Mutating a minibinder against a Poribacteria glutamine amidotransferase domain

The surface covered by the binder was a broad patch of loops, short stretches of helix and strand edges on a glutamine amidotransferase domain-containing protein from a Poribacteria bacterium. It mixed exposed aromatic rings with small polar side chains and accessible backbone. All structures and binding outcomes described here came from computational prediction, and none was measured.

Target sequence: MIWYVVTDSEENYKRSSGFYYHKLLFEQMAGDCCLILHYKQVNEKLFSEHQPWVICHSGGSAMYDDYDVLQDEEYHLLITQKDVPQIGFCGGHQIISTKFGSKIGPIRKLRDDDPDHNPGYNPDLYKEWGVYPVHIVKRDPIFDGLPDIIRVQEYHCWEVKELSDELILLASSDNCKVQAFVHKDKLIYGTQFHPEQSSNNYPHGFKILQNFFNLAKKYRH

Starting binder: MTQEEKKEIAEEIIPTLGYMASAARKDKLDYEEVKELLRVYMSIFDKEGLYEQAASVQHLLFQL

Predicted complex (target, then binder):
Amino acid sequence: MIWYVVTDSEENYKRSSGFYYHKLLFEQMAGDCCLILHYKQVNEKLFSEHQPWVICHSGGSAMYDDYDVLQDEEYHLLITQKDVPQIGFCGGHQIISTKFGSKIGPIRKLRDDDPDHNPGYNPDLYKEWGVYPVHIVKRDPIFDGLPDIIRVQEYHCWEVKELSDELILLASSDNCKVQAFVHKDKLIYGTQFHPEQSSNNYPHGFKILQNFFNLAKKYRH
Amino acid sequence: MTQEEKKEIAEEIIPTLGYMASAARKDKLDYEEVKELLRVYMSIFDKEGLYEQAASVQHLLFQL
């Protein structure tokens, strides 16, 4: 089975129906059942019983200071100790990076001449909000069949500030240095953009997900 | 209307949809009514060829 671990607050997890559409996408791409679970439900017993061959980690909109996702010990052990392919999107990318020693923080303060496409959300912060060019700075199997500049869905105001020596930079953009990474020794990826929210008009993220699931299948088998 | 004029109108609407989505998550607006409103705007923008703007509304819907 596939695990889709929701990294948002428990309140947002219980309320949101959006993760269901991501589950259906992952099932279609990977050809297997996907279970949605919250990071607070993660433990050794459940992992041993389910034996997921691949794990996806969601984004979220709750601020890290308002809940305990960065401090959850069982979730930390899933990321750092389990020999399983993993990918994190947006908040999941940031959380995974911290587990391997990276620092995260706001992109920057909003300037008077900056657009703000979502001013009801963190109104003092600069946001990447929409479809953006991202530069592949290091080729990796997840980018097979893609051009050097991809156009992907960005909905964030935080980023990875200092990428750990345990992680390898794969992609970058003008306003966000760390757009994608892979762990140097483990099949663990992060993307700041949302490949799980791709569309037929902007399909590069679909290709990245398909490449990742194909890579994860080979790792299992 | 030109495609650029349609884009400008959509870009003015999207911040308001963001405020409404935020308010719905805080129980300040009706959740199901805001969800339906977002679906309607997503459909309108997609039909008008405003695919970046439709994607932004879709993101609000996924977060709701």
């Amino acid at each position: 089975m596939i695990w889709y671990v929701v990294t948002d607050s428990e309140e947002n997890y219980k309320r949101s129906s959006g993760f269901y559409y991501h589950k259906l996408l992952f099932e279609q791409m990977a050809g297997d059942c996907c279970l949605i679970l919250h990071y607070k439900q993660v433990n050794e017993k459940l992992f041993s019983e389910h034996q997921p061959w691949v794990i996806c980690h969601s984004g979220g909109s709750a601020m890290y200071d308002d809940y305990d996702v960065l401090q959850d010990e069982e979730y930390h052990l899933l990321i750092t100790q389990k020999d399983v392919p993993q990918i994190g999107f947006c908040g999941g990318h940031q959380i995974i990076s911290t587990k391997f020693g990276s620092k995260i923080g706001p992109i920057r303060k909003l300037r008077d001449d900056d657009p703000d496409h979502n001013p009801g959300y963190n109104p003092d912060l600069y946001k990447e909000w929409g479809v953006y060019p991202v530069h592949i700075v290091k080729r990796d199997p997840i980018f097979d069949g893609l051009p050097d500049i991809i156009r992907v869905q960005e909905y964030h105001c935080w980023e990875v500030k200092e990428l750990s020596d345990e992680l390898i930079l794969l992609a970058s953009s003008d306003n966000c240095k760390v757009q994608a990474f892979v762990h140097k020794d483990k099949l663990i990826y992060g993307t700041q953009f949302h490949p799980e929210q791709s569309s037929n008009n902007y399909p590069h993220g679909f290709k990245i997900l398909q490449n990742f699931f194909n890579l994860a299948k080979k790792y299992r088998h | 209307m030109t495609q650029e004029e349609k884009k400008e109108i959509a870009e003015e609407i999207i911040p308001t949809l963001g405020y409404m989505a935020s308010a719905a998550r805080k129980d300040k607006l009706d959740y199901e009514e805001v969800k339906e409103l977002l679906r309607v705007y997503m459909s309108i923008f997609d039909k008008e060829g405003l695919y970046e703007q439709a994607a932004s509304v879709q993101h609000l819907l996924f977060q709701l």

The binder had 64 residues in three helices. Its first helix reached target H117, P119 and G120, as well as N12 and S61. The following loop and second helix met target R15 and S17. The third helix ran from target N201 and Y202, across V131, W129 and Y155, to S16, G18, Y21 and Q197. Each step mutated the best design so far, called the reference, and was compared with it.

1. F62T ranked lower than the starting design. Near the end of the third helix, the binder's phenylalanine had rested against target G18, Y21 and Q197, while its backbone hydrogen-bonded to target S16. The variant could not be placed with confidence. Threonine cannot cover the same surface, and its branch close to the backbone may have been awkward in this helix. The reference stayed unchanged.

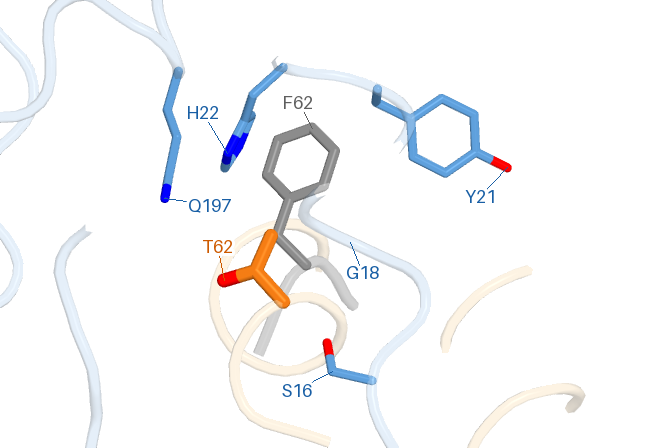
F62T near target S16, G18, Y21 and Q197, with the old side chain in gray, the new one in orange and target residues in blue. Here and below, any dashes link polar atoms that lie close in one sampled model; the description keeps to bonds found in a majority of the models.

2. A24D with R25T gave a poorer predicted binder and was dropped. At the end of the first helix, A24 had only grazed target R15, whereas R25 had hydrogen-bonded to target N12 and S61. No reliable pose emerged. Threonine probably lacked the reach to replace arginine, although the new aspartate could also have been responsible.

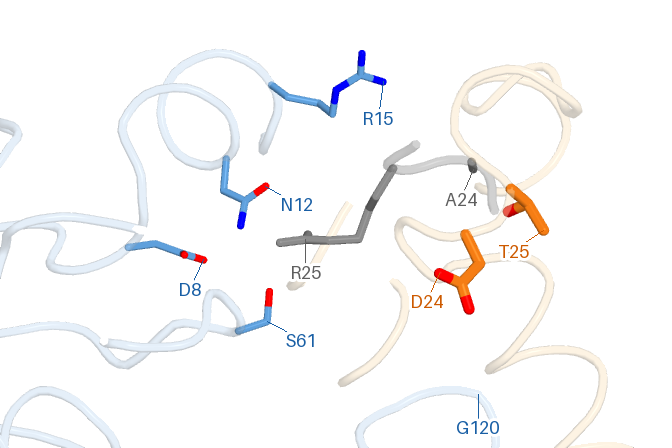
A24D and R25T laid onto the earlier design's pose, near target N12, R15 and S61.

3. E52S left the ranking about the same. In the third helix, the glutamate had lain against target V131 and Y202, and the shorter serine reached only V131. Binder Y31 also stopped packing against target R15. Neither loss seemed to matter much, and the reference kept E52.

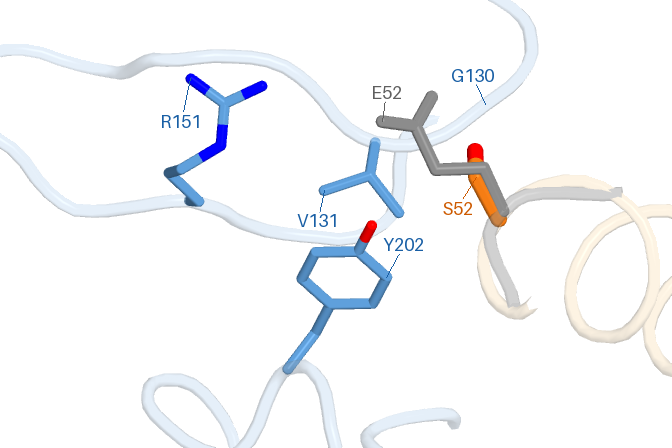
E52S beside target G130, V131 and Y202.

4. P15N with E52W was computed to be roughly neutral. In the first helix, asparagine lay against target P119 as proline had. The tryptophan spread over target H117, W129, G130 and V131, hydrogen-bonded to the V131 backbone and used its own backbone to bond to target Y202. Binder Y51 also reached Y202. However, binder Y19, R25 and Y31 lost contacts with target P119, N12 and R15, respectively. Gains at one end may have been offset at the other, and neither mutation was kept.

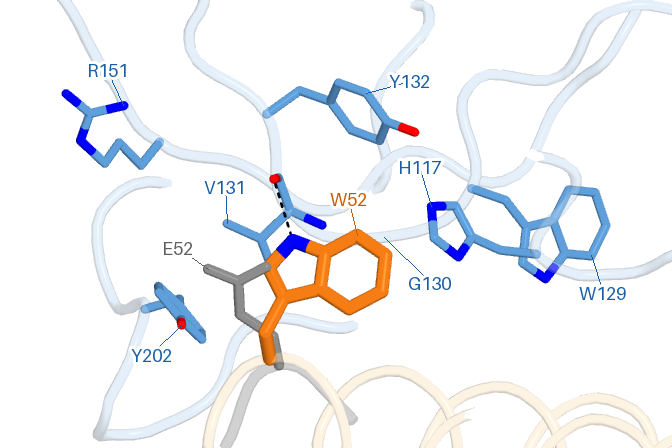
E52W among target H117, W129, G130, V131 and Y202.

5. With R25S and Y51I, the modelled interaction got weaker. Serine replaced the arginine that had bonded to target N12 and S61, and isoleucine replaced a third-helix ring that had rested on target N201. The pose became uncertain and the pair was discarded. Both variants lacking R25 had now ranked lower, but each carried a second mutation, so the arginine's importance remained an inference.

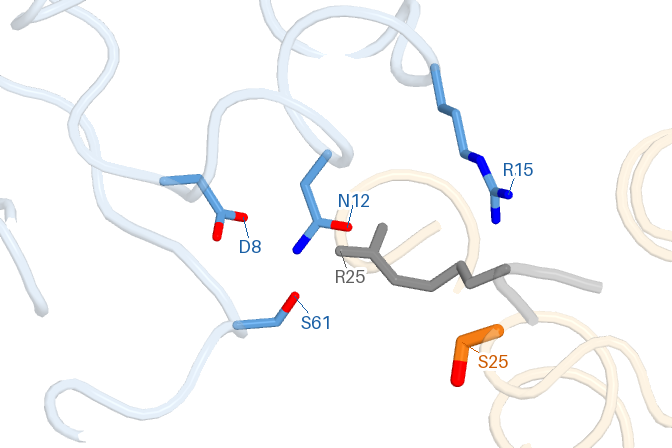
R25S near target D8, N12, R15 and S61.

6. A55L was computed to be favorable. Midway along the third helix, alanine had offered only a backbone hydrogen bond to target Y155. Leucine preserved that bond and added packing against target Q153, S199 and Y202. It probably filled space that a methyl group left empty, since even polar residues present carbon surfaces for a leucine to cover. Binder K35 lost its hydrogen bond to target S17, but the variant still became the new reference.

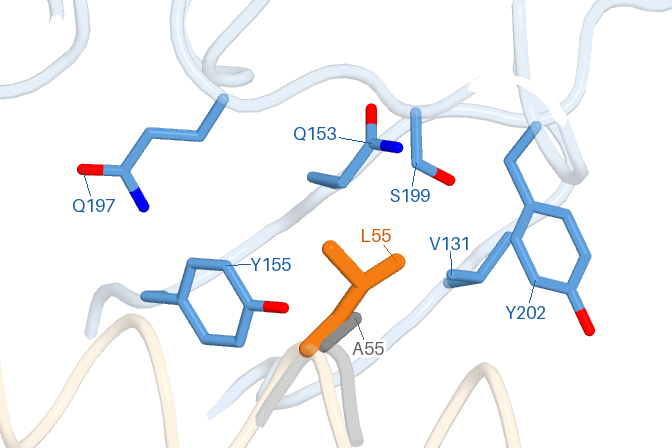
A55L among target Q153, Y155, S199 and Y202.

7. E11D with E52D ranked far lower, leaving the reference in place. In that reference, first-helix E11 had no persistent target contact, while E52 packed against target V131 and Y202 and hydrogen-bonded to the V131 backbone. The variant had no trustworthy pose. Shorter reach alone was a weak explanation, since serine had been tolerated at 52 earlier. Holding a charge closer to the backbone, or aspartate's poor fit in helices, may have mattered at either position.

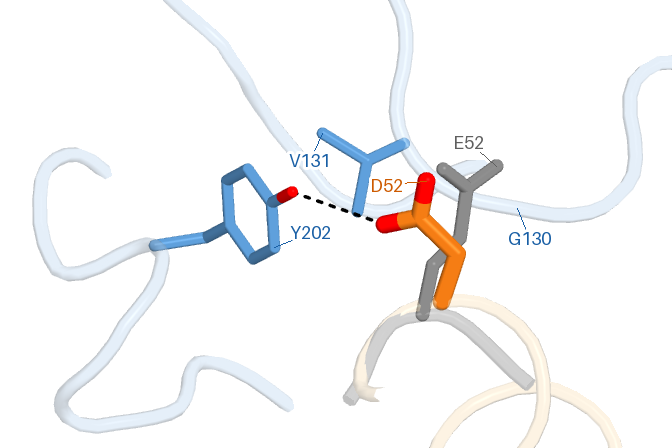
E52D beside target G130, V131 and Y202.

8. L60F made no appreciable difference to the modelled interaction. The third-helix leucine had just brushed target N118, whereas phenylalanine packed against both N118 and target W129. Binder I14 also came into contact with target H117. There was evidently room for a larger hydrophobic group, but the extra contact brought no clear benefit, and L60 was retained.

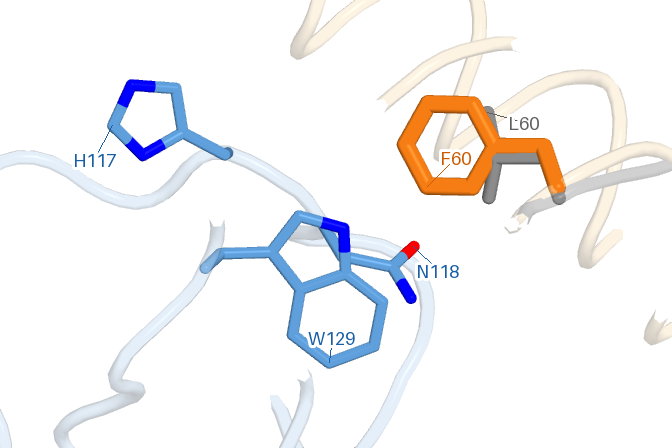
L60F near target H117, N118 and W129.

9. P15T ranked about level with the reference and was not adopted. Threonine packed against target P119, as proline and the earlier asparagine had. This part of the first helix seemed to need only a modest side chain against the target loop, with no special requirement for the proline ring.

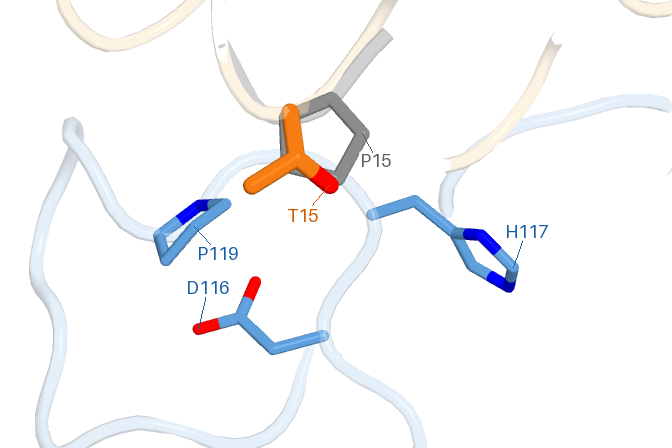
P15T beside target D116, H117 and P119.

10. Y51M was computed to be strongly unfavorable and was set aside. The binder's tyrosine had packed against target N201, and with methionine the complex could no longer be modelled confidently. A flat, rigid ring may have suited the asparagine's planar amide better than a flexible chain did. That would also fit the isoleucine in step 5, although so small a contact did not fully explain so large a drop.

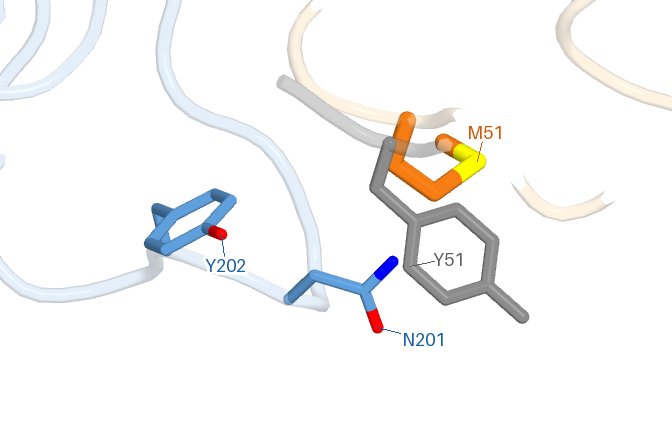
Y51M beside target N201 and Y202.

11. Y19F was neither a better nor a poorer predicted binder. In the first helix, phenylalanine covered target P119 and G120 just as tyrosine had. Aromatic rings sit well on proline and on the exposed backbone of glycine, and the hydroxyl appeared dispensable. The reference kept Y19.

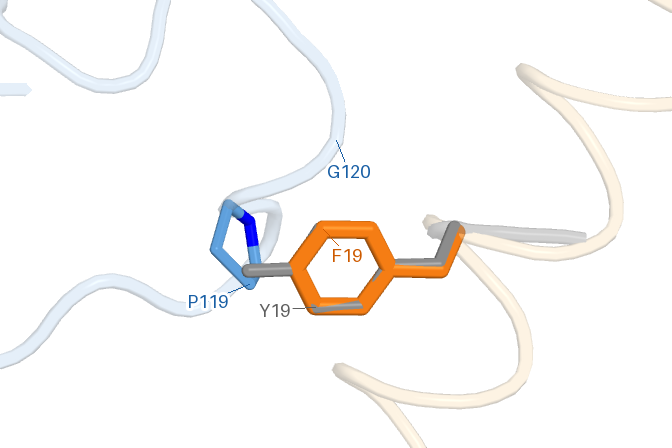
Y19F against target P119 and G120.

12. D27H with L60N weakened the modelled interaction. In the loop after the first helix, D27 had been in marginal contact with target R15, and histidine found no lasting partner. Asparagine at 60 only skimmed target N118 and W129. Binder K28 gained a salt bridge to target E11, and binder E52 a hydrogen bond to target Y202, but these did not compensate. The cost may have come from removing a negative charge near R15 or from making position 60 polar. Neither mutation was carried forward.

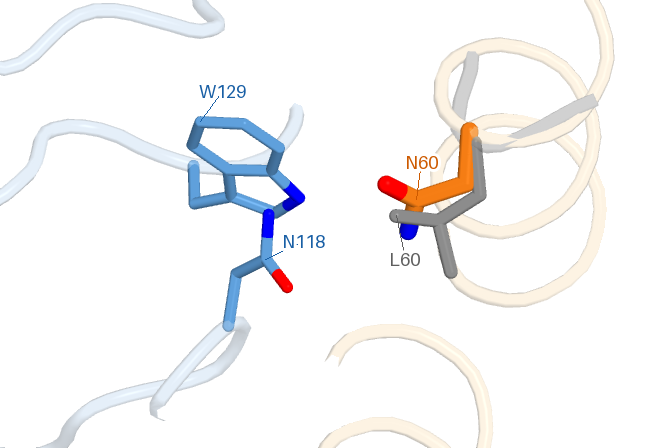
L60N near target N118 and W129.

13. L64Q gave a much poorer predicted binder and was discarded. The binder's C-terminal leucine had made only glancing contact with target R15 and S16, yet glutamine left the model without a dependable pose. Hydrophobic character may have mattered here, but the contacts did not account for the result.

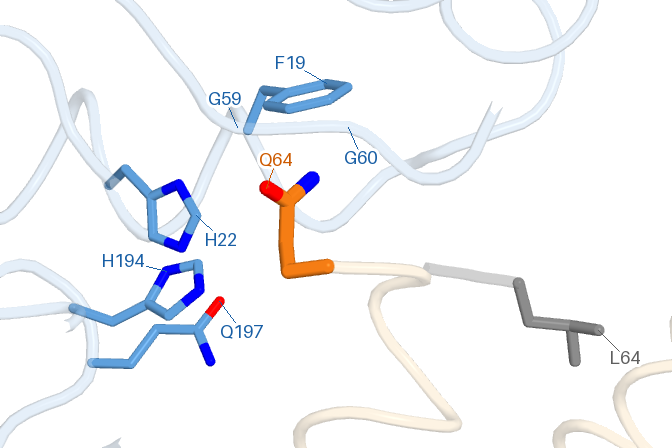
L64Q laid onto the earlier design's pose, near target F19, H22, H194 and Q197.

14. F62G ranked higher and became the reference, joining A55L. The ring's packing against target G18, Y21 and Q197 disappeared, and the glycine backbone instead hydrogen-bonded to the backbone of target S17 and G18. The backbones of binder L61 and Q63 gained bonds to target S17 and S16, respectively, and binder E52 reached target G130. Glycine's flexibility may have let the helix end settle against the target. Threonine, which had ranked lower in the starting design, would have removed the ring without offering that freedom.

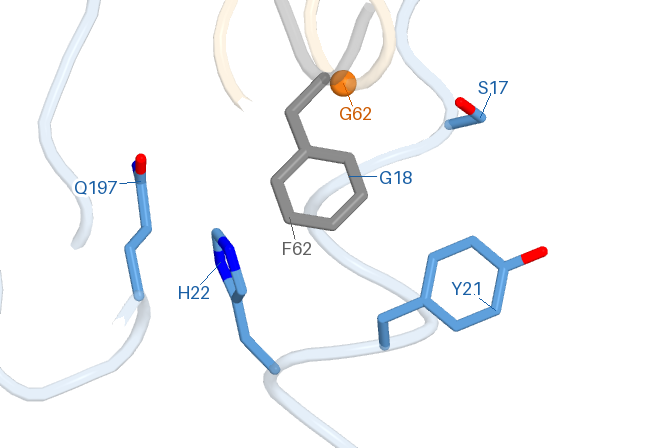
F62G near target S17, G18, Y21 and Q197.

15. E11Y with Y31R strengthened the modelled interaction, and both entered the reference. At position 11, a hydrogen bond to target H117 gave way to tyrosine packing against that histidine. Binder I14 and P15 also closed onto H117, and the backbone of binder S56 bonded to target Y155. In the second helix, R31 kept the old tyrosine's packing against target R15 and its hydrogen bond to the R15 backbone, despite bringing like charges together. The cluster around H117 was a plausible source of the gain, but neither mutation was tested alone.

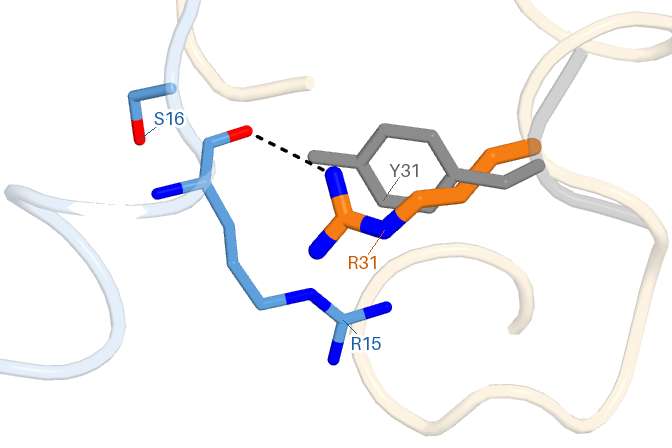
Y31R beside target R15 and S16.

16. S56F with G62F was computed to be unfavorable, so the reference stood. Third-helix S56 had packed against target W129 and hydrogen-bonded to target Y155 through both side chain and backbone. Phenylalanine traded those bonds for packing against target H117, W129 and Y155. The restored F62 regained target G18, Y21 and Q197 while keeping the backbone bonds to S17 and G18, so those bonds did not strictly require glycine. Binder P15, L60 and Q63 lost contacts with target H117, W129 and S16, respectively. Either ring, or both, may have crowded out neighboring interactions.

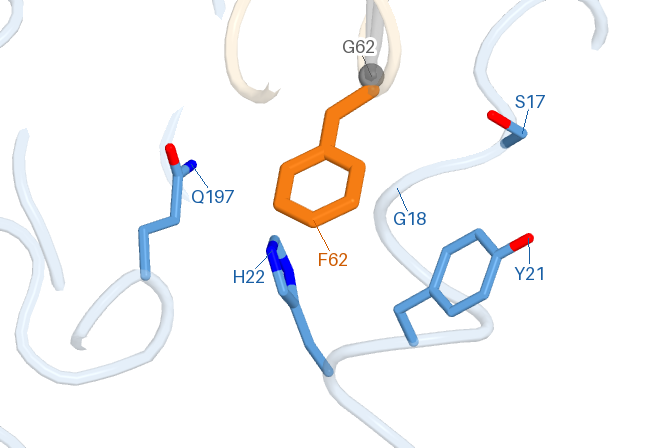
G62F near target S17, G18, Y21 and Q197.

17. Y51H left the ranking essentially unchanged. Histidine kept the packing against target N201 and added a hydrogen bond to it, while binder I14 and P15 lost contact with target H117. Its tolerance, in contrast to methionine, supported the idea that this position preferred a flat ring. The reference retained Y51.

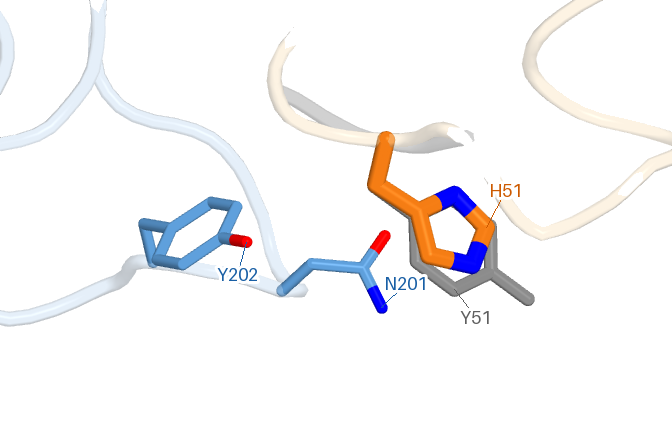
Y51H beside target N201 and Y202.

18. L60R ranked far lower and was not kept. In the reference, the leucine now packed against target W129. The arginine variant took a different pose, in which R60 lay against target M63 and W158 and formed a salt bridge with target D65. Those contacts came at the expense of the established arrangement. Together with the tolerated phenylalanine and the lower-ranking asparagine pair, this suggested that position 60 was best left hydrophobic.

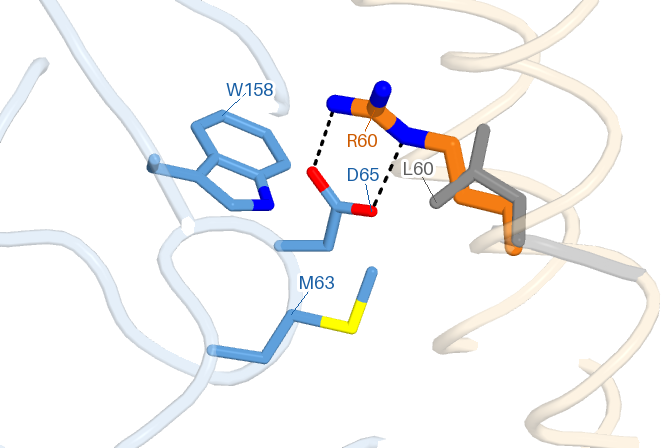
L60R near target M63, D65 and W158, with the old binder laid onto the new pose.

The best design overall was the reference from step 15, carrying E11Y, Y31R, A55L and F62G. It ranked far higher than the starting design, and its interface was predicted with confidence.

Final binder: MTQEEKKEIAYEIIPTLGYMASAARKDKLDREEVKELLRVYMSIFDKEGLYEQALSVQHLLGQL

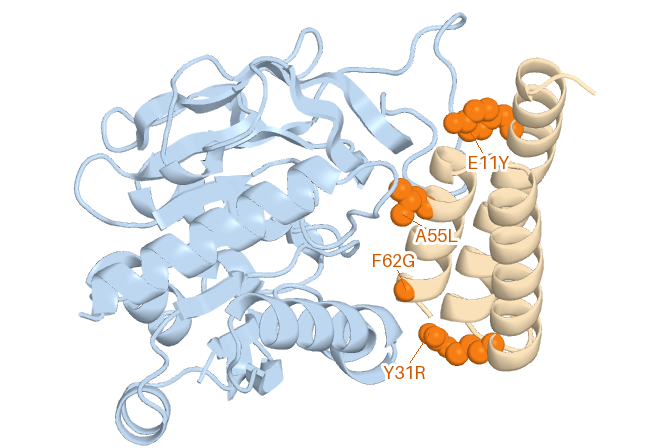
The whole final complex, with the target in pale blue, the binder in pale orange and side chains that differ from the start as orange spheres.

The predictions favored a binder whose third helix carried much of the interface. That meant leucine at 55 against target Q153, S199 and Y202, a flat ring at 51 against target N201, and a hydrophobic side chain at 60 beside target W129. Binder S56 and H59 supplied hydrogen bonds to target Y155 and Q197, although H59 was never varied. At the C-terminal end, the predictions favored glycine at 62 and leucine at 64, with the backbone bonding along target S16 to G18.

Elsewhere, the favored design placed Y11, I14 and P15 around target H117 and an aromatic ring at 19 over target P119 and G120. It used R25 to reach target N12 and S61, and D27 and R31 to meet target R15. The support for Y11, R25, D27 and R31 came from paired mutations and was less direct. Positions 15 and 52 accepted several side chains without improving.

The predictions argued against methionine at 51, arginine at 60, threonine at 62 and glutamine at 64, and against shortening both glutamates at 11 and 52 to aspartate. They also gave no reward for bulk alone: added packing was favored at 55, but larger rings at 52, 56 and 60 brought no predicted gain in the variants tried.